Mutating an antibody Fv against a PRC-barrel protein

The surface covered by this antibody combines a helical stretch rich in aromatic and basic side chains with neighbouring strands and an acidic loop. It belongs to a PRC-barrel domain-containing protein from Actinomycetota, and the sequence used may be just one domain. All the complexes were computer models, and the binding outcomes were predicted from them, not measured.

Target: MTAVELLNRRVVLDGIELGRVVDVILDETGERPVGFDVLCGDGSHRFLPYAIALIGGEQVEVGSPFALLERDQLDFYRRHGRALRS

Starting Fv: VH: QVQLVQSGAEVKKPGSSVKVSCKASGGSIRNLEISWVRQAPGQGLEWMGWILLKQGTENYAQKFQGRVIITADESSNTAYMELNSLKSEDTAVYYCAKEGSYYDSSGNRIYLGAFDIWGQGTMVTVSS VL: DIVLTQTPLSLPVSLGDQASISCRSSQSLLDFLGNNYLHWYLQKPGQSPKLLIYKASNRFSGVPDRFSGSGSGTDFTLKISRVEAEDLGVYFCSQDGPNAPITFGAGTKLELK

This is the structural model for those sequences.
Amino acid sequence: MTAVELLNRRVVLDGIELGRVVDVILDETGERPVGFDVLCGDGSHRFLPYAIALIGGEQVEVGSPFALLERDQLDFYRRHGRALRS
Amino acid sequence: QVQLVQSGAEVKKPGSSVKVSCKASGGSIRNLEISWVRQAPGQGLEWMGWILLKQGTENYAQKFQGRVIITADESSNTAYMELNSLKSEDTAVYYCAKEGSYYDSSGNRIYLGAFDIWGQGTMVTVSS
Amino acid sequence: DIVLTQTPLSLPVSLGDQASISCRSSQSLLDFLGNNYLHWYLQKPGQSPKLLIYKASNRFSGVPDRFSGSGSGTDFTLKISRVEAEDLGVYFCSQDGPNAPITFGAGTKLELK
């Protein structure tokens, strides 16, 4: 599965959509995913670390709403990595 | 090697503004994360904000939100910090600093997460 | 905001002594990638700060091996195995990672007895 295939996937908790993947943040080498830019229903962007996401065939699942981290963490990992969509 | 050279000392009256420059050499400021940090005489360090031109982003410490404007100009390779509505407690040395990085043996840019190069500092004195 | 508490605030030494400086963070500085975003700087009188240690334990280029950093999470230590005259000054820890804003400890002054 490529990073491009993860774009626009629903991010769900217990069947409830929390947001959608709008970008994939890769490490500084471009080889490994670090996490996701998730656009939430309130219009905010949040960071979902790759290590705690369950990547299914059709959607991304999380175990807790606290898996979606604040904008400052998204900005940090974007600055220190490579965003798929720039 | 990147170097950061700041503008000279300034004496200001309360209520006025100051704009400190930070000229980069040995690298393009577009690719540098530049922070501004101040130090009152005999005191510790206080972060004010950062800018990263290549991403068009900046961030300010809440204490300075609304009073500080951080900008950068790629054509002059210079970052700026403007502090408005000056008070006597703004008397400090103002530093610019960049986040460090290096390239590994495969050519990947690895970020240190810390400031590796600092400007020489600019003393701003606010007195009536 | 993350508060960094340094101890001691003043550390009198003789040249050749071993020195140890503590930095305690009000929140963990360890991220999910395993990095500790705690850094150490030395500031000599009249000079800008200089980076010594980044991400808790990595010596910056050109820093002598008598400097070492350790710790994880909330508790960090900077050690100098044999203090030299050029090491005198004020040591700051800083947290500068995914948690905003960037903050500094109050400093530890390393000075001759």

H: and L: mark the antibody's heavy and light chains, each numbered sequentially, and residues without a prefix belong to the target. Every variant was made from the best design so far and compared with it.

Variant 1. H:E33Q/L:L33T/L:G97Y was predicted to bind worse than the starting design. H:Glu33 in CDR-H1 had formed a salt bridge with Arg79, L:Leu33 in CDR-L1 had rested against Tyr77, and L:Gly97 in CDR-L3 had grazed Phe76. The variant could not be placed reliably on the target. Lost charge, a smaller hydrophobic side chain and crowding by the new ring were all plausible causes.

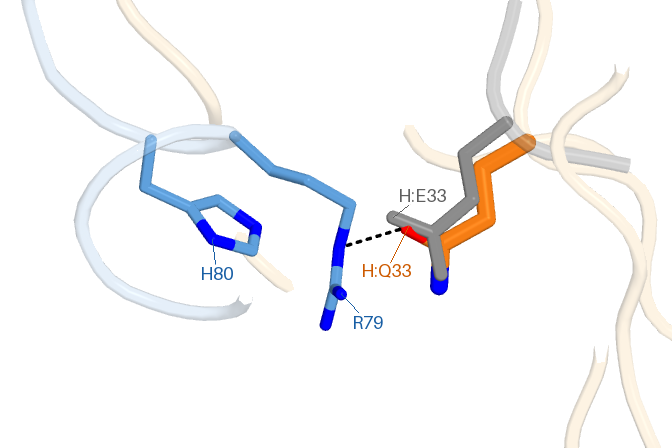
H:E33Q near Arg79 and His80, with the old side chain in gray, the new one in orange and target residues in blue. Only one of the repeated predictions is pictured each time, with dashes for its possible hydrogen bonds; a bond that most other predictions lack is treated as absent in the text.

Variant 2. With H:Q55Y/H:I110M, the modelled interface improved. In CDR-H2, tyrosine gave up the glutamine's hydrogen bond to the Arg78 backbone but still lay against Arg79. In CDR-H3, methionine kept the isoleucine's contact with Glu28. Nearby, H:Asn108 gained a hydrogen bond to Arg82, and H:Tyr111 met Glu28 through both packing and a backbone hydrogen bond. Flexible methionine may have let the loop settle, though neither mutation was tested alone. Both were carried forward.

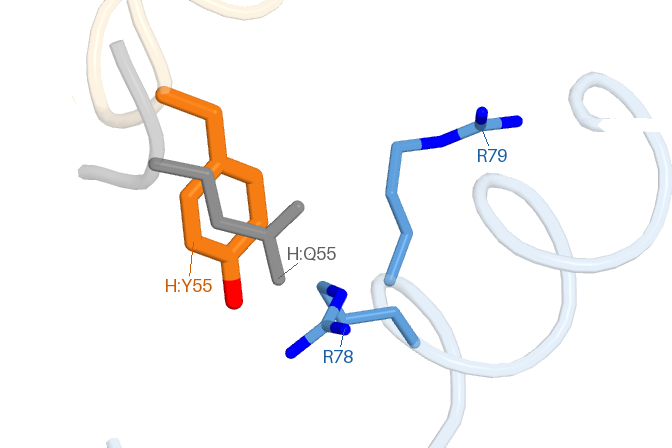
H:Q55Y shown with Arg78 and Arg79.

Variant 3. L:P98V made the modelled interface deteriorate sharply. This CDR-L3 proline had nestled against Gln73, Phe76 and Tyr77 on the target's helix, and with valine no dependable binding mode emerged. Valine is similarly sized and also nonpolar, so the proline's ring shape or its restraint on the backbone probably mattered more than hydrophobicity alone.

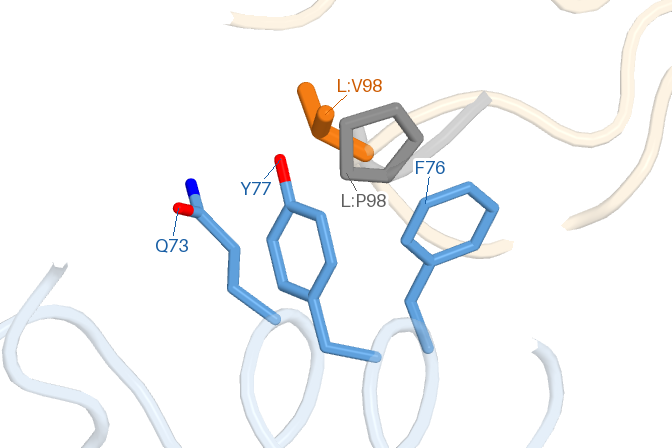
L:P98V beside Gln73, Phe76 and Tyr77.

Variant 4. H:E99T/H:N108T/L:P98L was predicted to bind much worse. In CDR-H3, H:Glu99 had hydrogen-bonded to His80, while H:Asn108 had touched Thr29 and bonded to Arg82. The variant's placement was uncertain. Short, branched threonines might not have reached those partners, but replacing the proline could have been enough by itself.

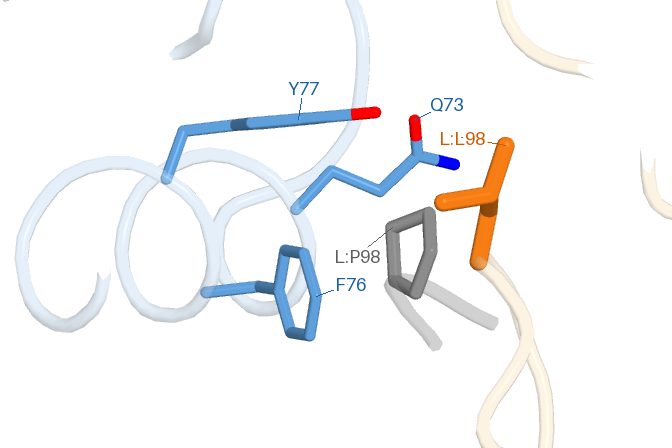
L:P98L with Gln73, Phe76 and Tyr77, overlaid on the earlier design's pose.

Variant 5. For H:Y55G/L:Y37S/L:P98I, predicted binding was also far worse, with no trustworthy pose. The mutations removed one aromatic ring from Arg79 and another, in CDR-L1, from Phe76, and put isoleucine in the proline's place against the helix. Since the proline changed too, this said little about either tyrosine individually.

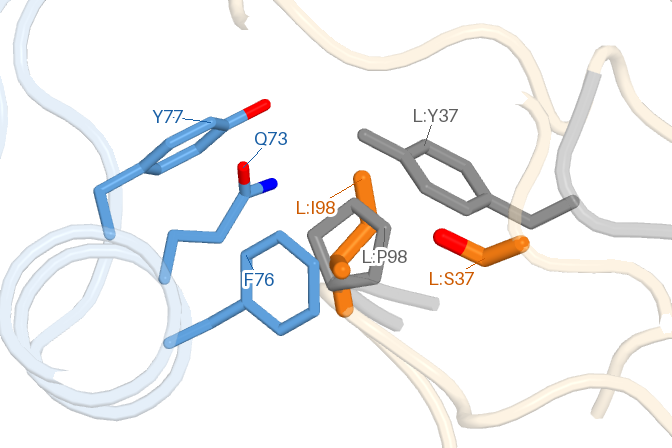
L:P98I and L:Y37S near Gln73, Phe76 and Tyr77.

Variant 6. The modelled interface deteriorated greatly with H:R109G/L:P98G. H:Arg109 in CDR-H3 had only brushed Glu28, whereas the proline had made close contact with the helix. No convincing complex was found. Glycine offers no side chain to bury and loosens the backbone, so it probably replaced neither the proline's surface nor its stiffness.

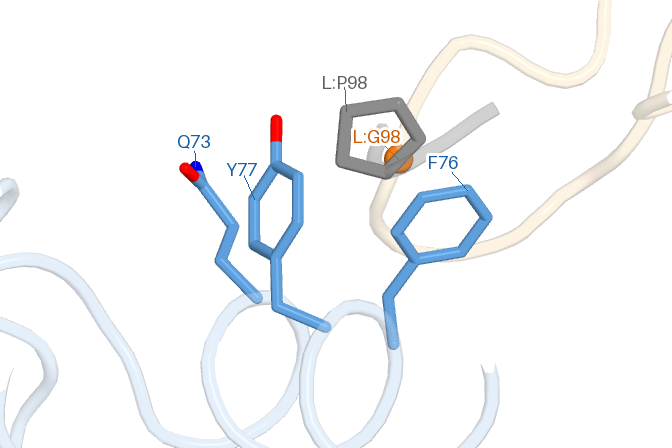
L:P98G superimposed on the earlier pose, with Gln73, Phe76 and Tyr77.

Variant 7. H:W50E/H:E99Y/H:M110N was predicted to bind far worse, and its position on the target was unresolved. H:Trp50 in CDR-H2 had lain against Arg79, H:Glu99 had bonded to His80, and H:Met110 had contacted Glu28. Glutamate can pair with arginine in principle, but it lacks tryptophan's broad, flat face. That loss could not be separated from the other two.

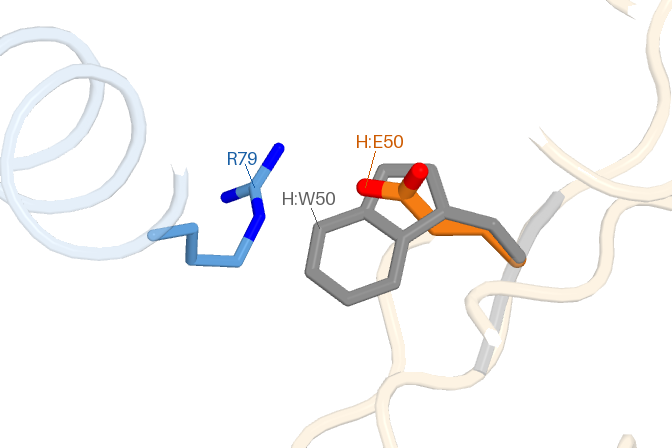
H:W50E and Arg79, with the variant laid over the earlier pose.

Variant 8. L:Y37R alone improved the modelled interface substantially. Arginine lay against Phe76 as tyrosine had, and the rest of CDR-L1 engaged more closely: L:Asp31 settled onto Tyr77, the L:Phe32 backbone hydrogen-bonded to it, and L:Leu33 reached His80. Meanwhile H:Tyr55 left Arg79, and H:Asn108 lost Thr29 and Arg82. A cation–π interaction with Phe76, or a better seating of the loop, might explain the net gain. The arginine was kept.

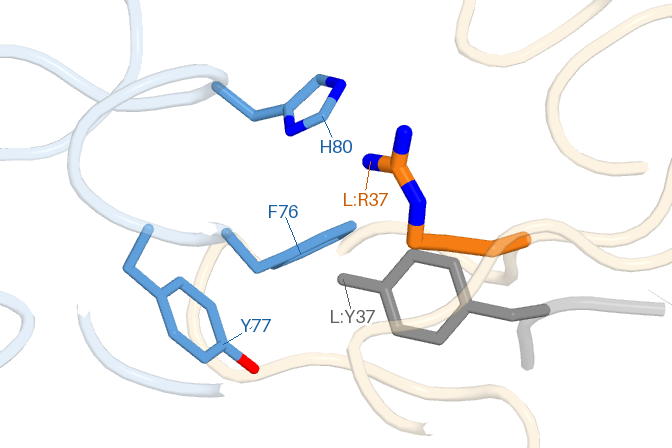
L:Y37R with Phe76, Tyr77 and His80.

Variant 9. L:F32Y/L:L33F/L:N35Y, all in CDR-L1, was predicted to bind better. L:Tyr32 kept its contacts with Pro49 and Tyr77 but lost Phe47. L:Phe33 retained the leucine's contacts with Asp27, Val34, Tyr77 and His80, extended to Phe76 and Gly81, and made a backbone hydrogen bond to Arg32. L:Tyr35 preserved the asparagine's hydrogen bond to Glu28 and also leaned on that residue. H:Asn108 regained its partners, while L:Lys55 lost a salt bridge to Glu28. The larger rings seemed to fill the space between helix and loop more completely, though credit belonged to the set. This became the best design so far.

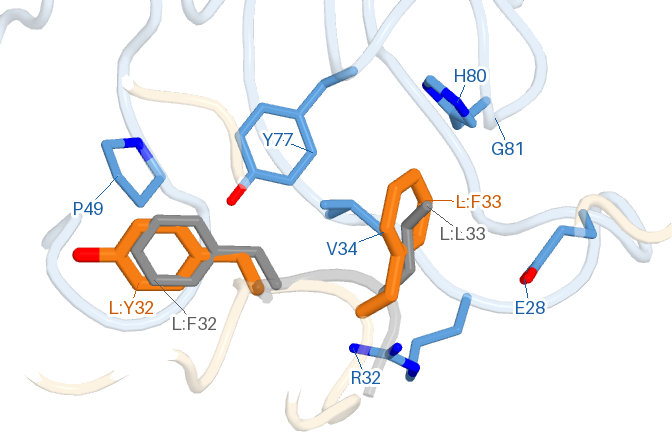
L:L33F and L:F32Y among Glu28, Arg32, Val34, Pro49, Tyr77, His80 and Gly81.

Variant 10. With H:Y111F/L:D31G/L:Y32F, the modelled interface deteriorated severely. H:Tyr111 had rested on His80, and L:Asp31 and L:Tyr32 on Tyr77, but the variant had no reliable pose. Phenylalanine at L:32 had been compatible with binding in earlier models, so suspicion fell more on the missing H:Tyr111 hydroxyl or on glycine loosening CDR-L1.

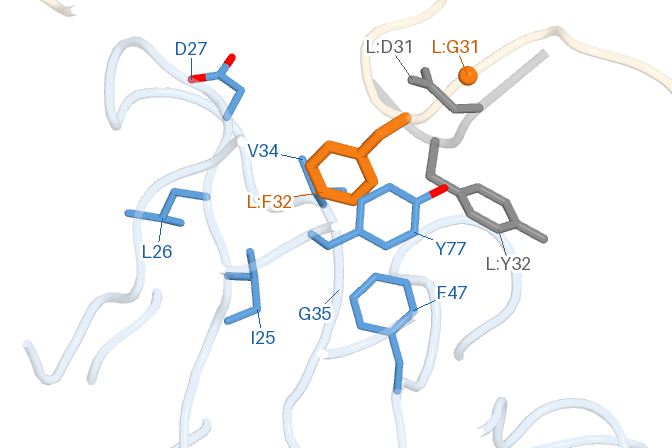
L:Y32F and L:D31G overlaid on the earlier pose, near Asp27, Val34, Phe47 and Tyr77.

Variant 11. H:E33S/L:D31I/L:F33Y was predicted to bind much worse and could not be docked with confidence. Serine removed the charge that had paired with Arg79, and isoleucine replaced the aspartate beside Tyr77. Tyrosine added a hydroxyl to a ring already surrounded by Val34, Phe76, Tyr77 and His80, where it may have lacked room. Any of these could have contributed.

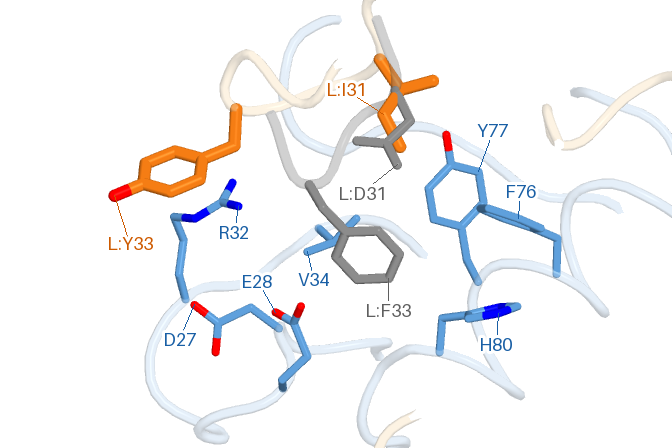
L:F33Y and L:D31I on the earlier pose, with Asp27, Val34, Phe76, Tyr77 and His80.

Variant 12. H:L53P/H:Y111T gave worse predicted binding. Neither leucine nor proline at H:53, in CDR-H2, contacted the target consistently. Threonine at H:111 traded the tyrosine's packing against His80 for hydrogen bonds to Glu28 and His80, and H:Glu99 lost its hold on His80. The new polar contacts apparently did not make up for those losses.

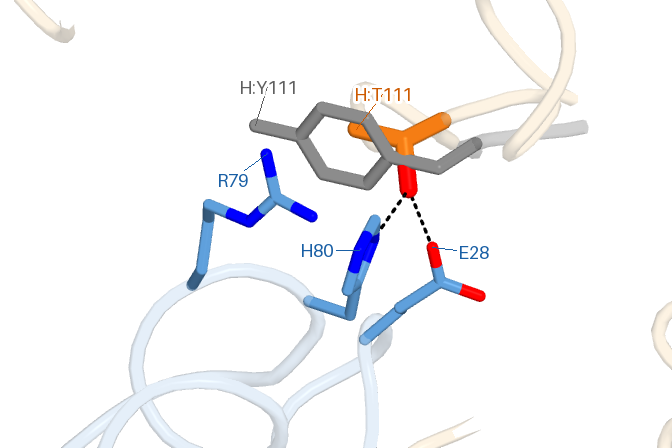
H:Y111T shown with Glu28, Arg79 and His80.

Variant 13. H:Y111T on its own was predicted to bind far worse. Threonine again hydrogen-bonded to Glu28 and His80, and this time also packed against His80. However, H:Glu99 lost its packing there, L:Phe33 slipped off Phe76, and L:Tyr35 lost its hydrogen bond to Glu28. The large ring may have been supporting contacts across both chains. The contacts did not clearly explain why the penalty was milder alongside H:L53P.

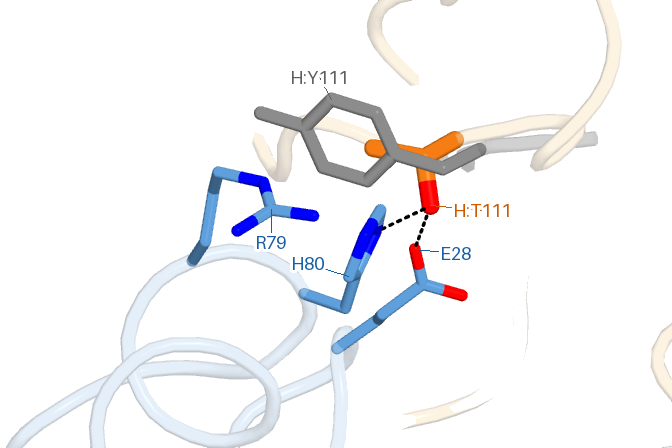
H:Y111T as a single mutation, beside Glu28, Arg79 and His80.

Variant 14. H:E33P/H:Y111F/L:P98E caused a steep deterioration of the modelled interface, leaving no credible pose. It removed the acid paired with Arg79, took the hydroxyl off the ring against His80, and put a charge where proline had met Phe76 and Tyr77. Burying glutamate against aromatic rings is usually costly, although its share here was unknown.

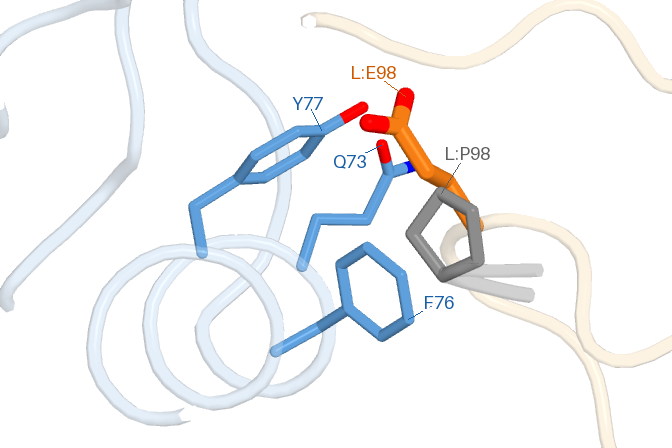
L:P98E laid onto the earlier pose, next to Gln73, Phe76 and Tyr77.

Variant 15. Predicted binding was much worse for H:Y111R/L:D96Y, whose placement remained doubtful. Arginine replaced the ring against His80, and a bulky tyrosine replaced a CDR-L3 aspartate that had only skimmed Phe76. A positive charge near Arg79 and His80 may have been unfavourable, so the earlier benefit of swapping tyrosine for arginine need not transfer between sites.

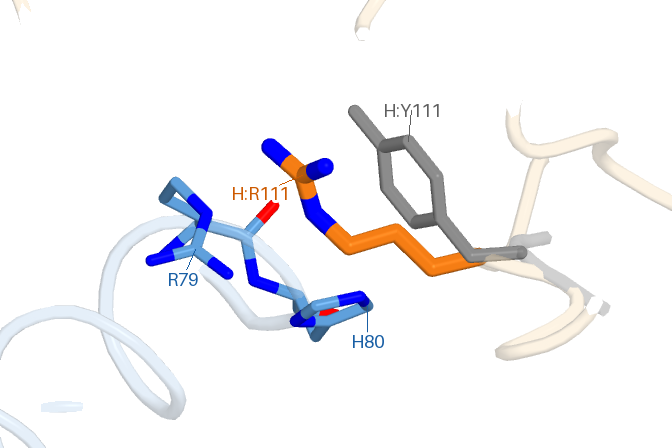
H:Y111R near Arg79 and His80, superimposed on the earlier pose.

Variant 16. H:L52S left predicted binding about the same. By this stage the CDR-H2 leucine made only glancing contact with Arg79, and serine made no lasting contact. The H:Glu33 salt bridge to Arg79 and the L:Phe33 contact with Phe76 also disappeared, suggesting that neither was indispensable. The mutation was not kept.

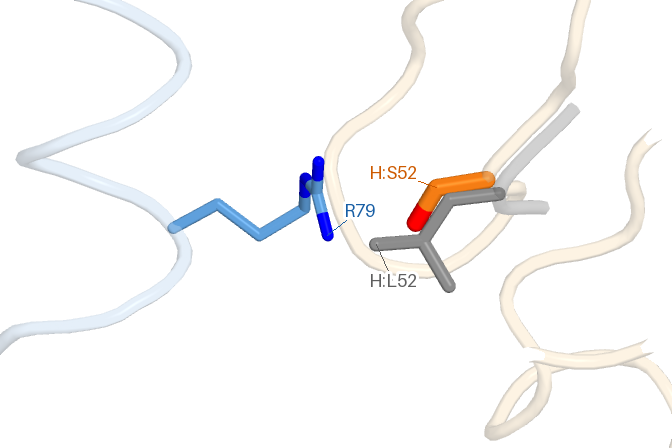
H:L52S shown with Arg79.

Variant 17. With H:L52S/L:N36H, the modelled interface was again essentially unchanged in quality. Neither asparagine nor histidine at L:36, in CDR-L1, engaged the target steadily. The losses seen in variant 16 recurred, but H:Glu99 now formed a salt bridge to Arg79. Both positions appeared peripheral, and neither mutation was adopted.

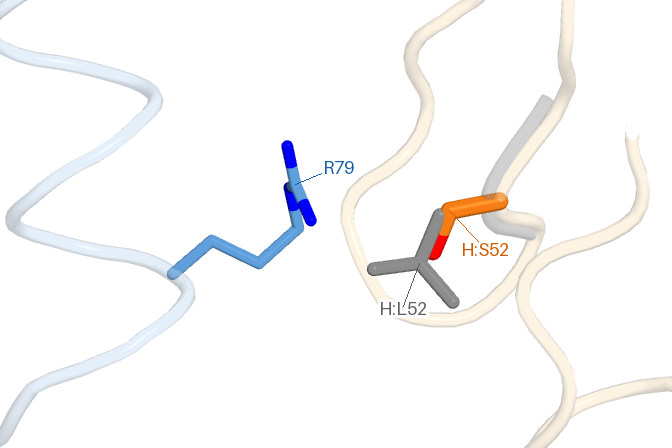
H:L52S beside Arg79 in the double mutant.

The best design overall was variant 9, which carried H:Q55Y/H:I110M/L:F32Y/L:L33F/L:N35Y/L:Y37R. It had a confidently modelled interface and was predicted to bind far better than the start.

Final Fv: VH: QVQLVQSGAEVKKPGSSVKVSCKASGGSIRNLEISWVRQAPGQGLEWMGWILLKYGTENYAQKFQGRVIITADESSNTAYMELNSLKSEDTAVYYCAKEGSYYDSSGNRMYLGAFDIWGQGTMVTVSS VL: DIVLTQTPLSLPVSLGDQASISCRSSQSLLDYFGYNRLHWYLQKPGQSPKLLIYKASNRFSGVPDRFSGSGSGTDFTLKISRVEAEDLGVYFCSQDGPNAPITFGAGTKLELK

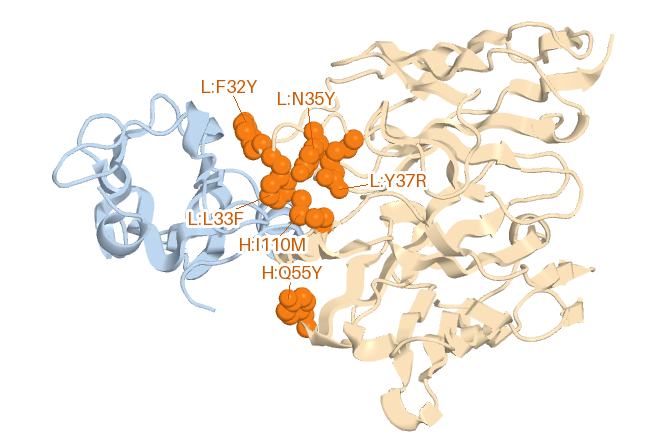
The final complex, with the target in pale blue, the binder in pale orange and side chains that differ from the start as orange spheres.

The predictions favoured close packing around the target's Phe76, Tyr77 and His80. That meant proline at L:98 against the helix, arginine at L:37 against Phe76, and tyrosine at H:111 against His80, the three choices supported by single mutations. They also favoured an aromatic CDR-L1, with L:Tyr32 on Pro49 and Tyr77, L:Phe33 between the helix and Val34, and L:Tyr35 on Glu28, although these were introduced as a group.

Around that core, the preferred model placed H:Trp50 and acidic H:Glu33 at Arg79, H:Glu99 at His80, H:Met110 at Glu28, H:Asn108 at Arg82 and L:Asp31 at Tyr77. Their individual importance was less certain, and H:52 and L:36 tolerated the changes tried.

Above all, the predictions argued against replacing L:Pro98, even with another hydrophobic residue, and against trading the H:Tyr111 ring for a small polar side chain, even one that made extra hydrogen bonds.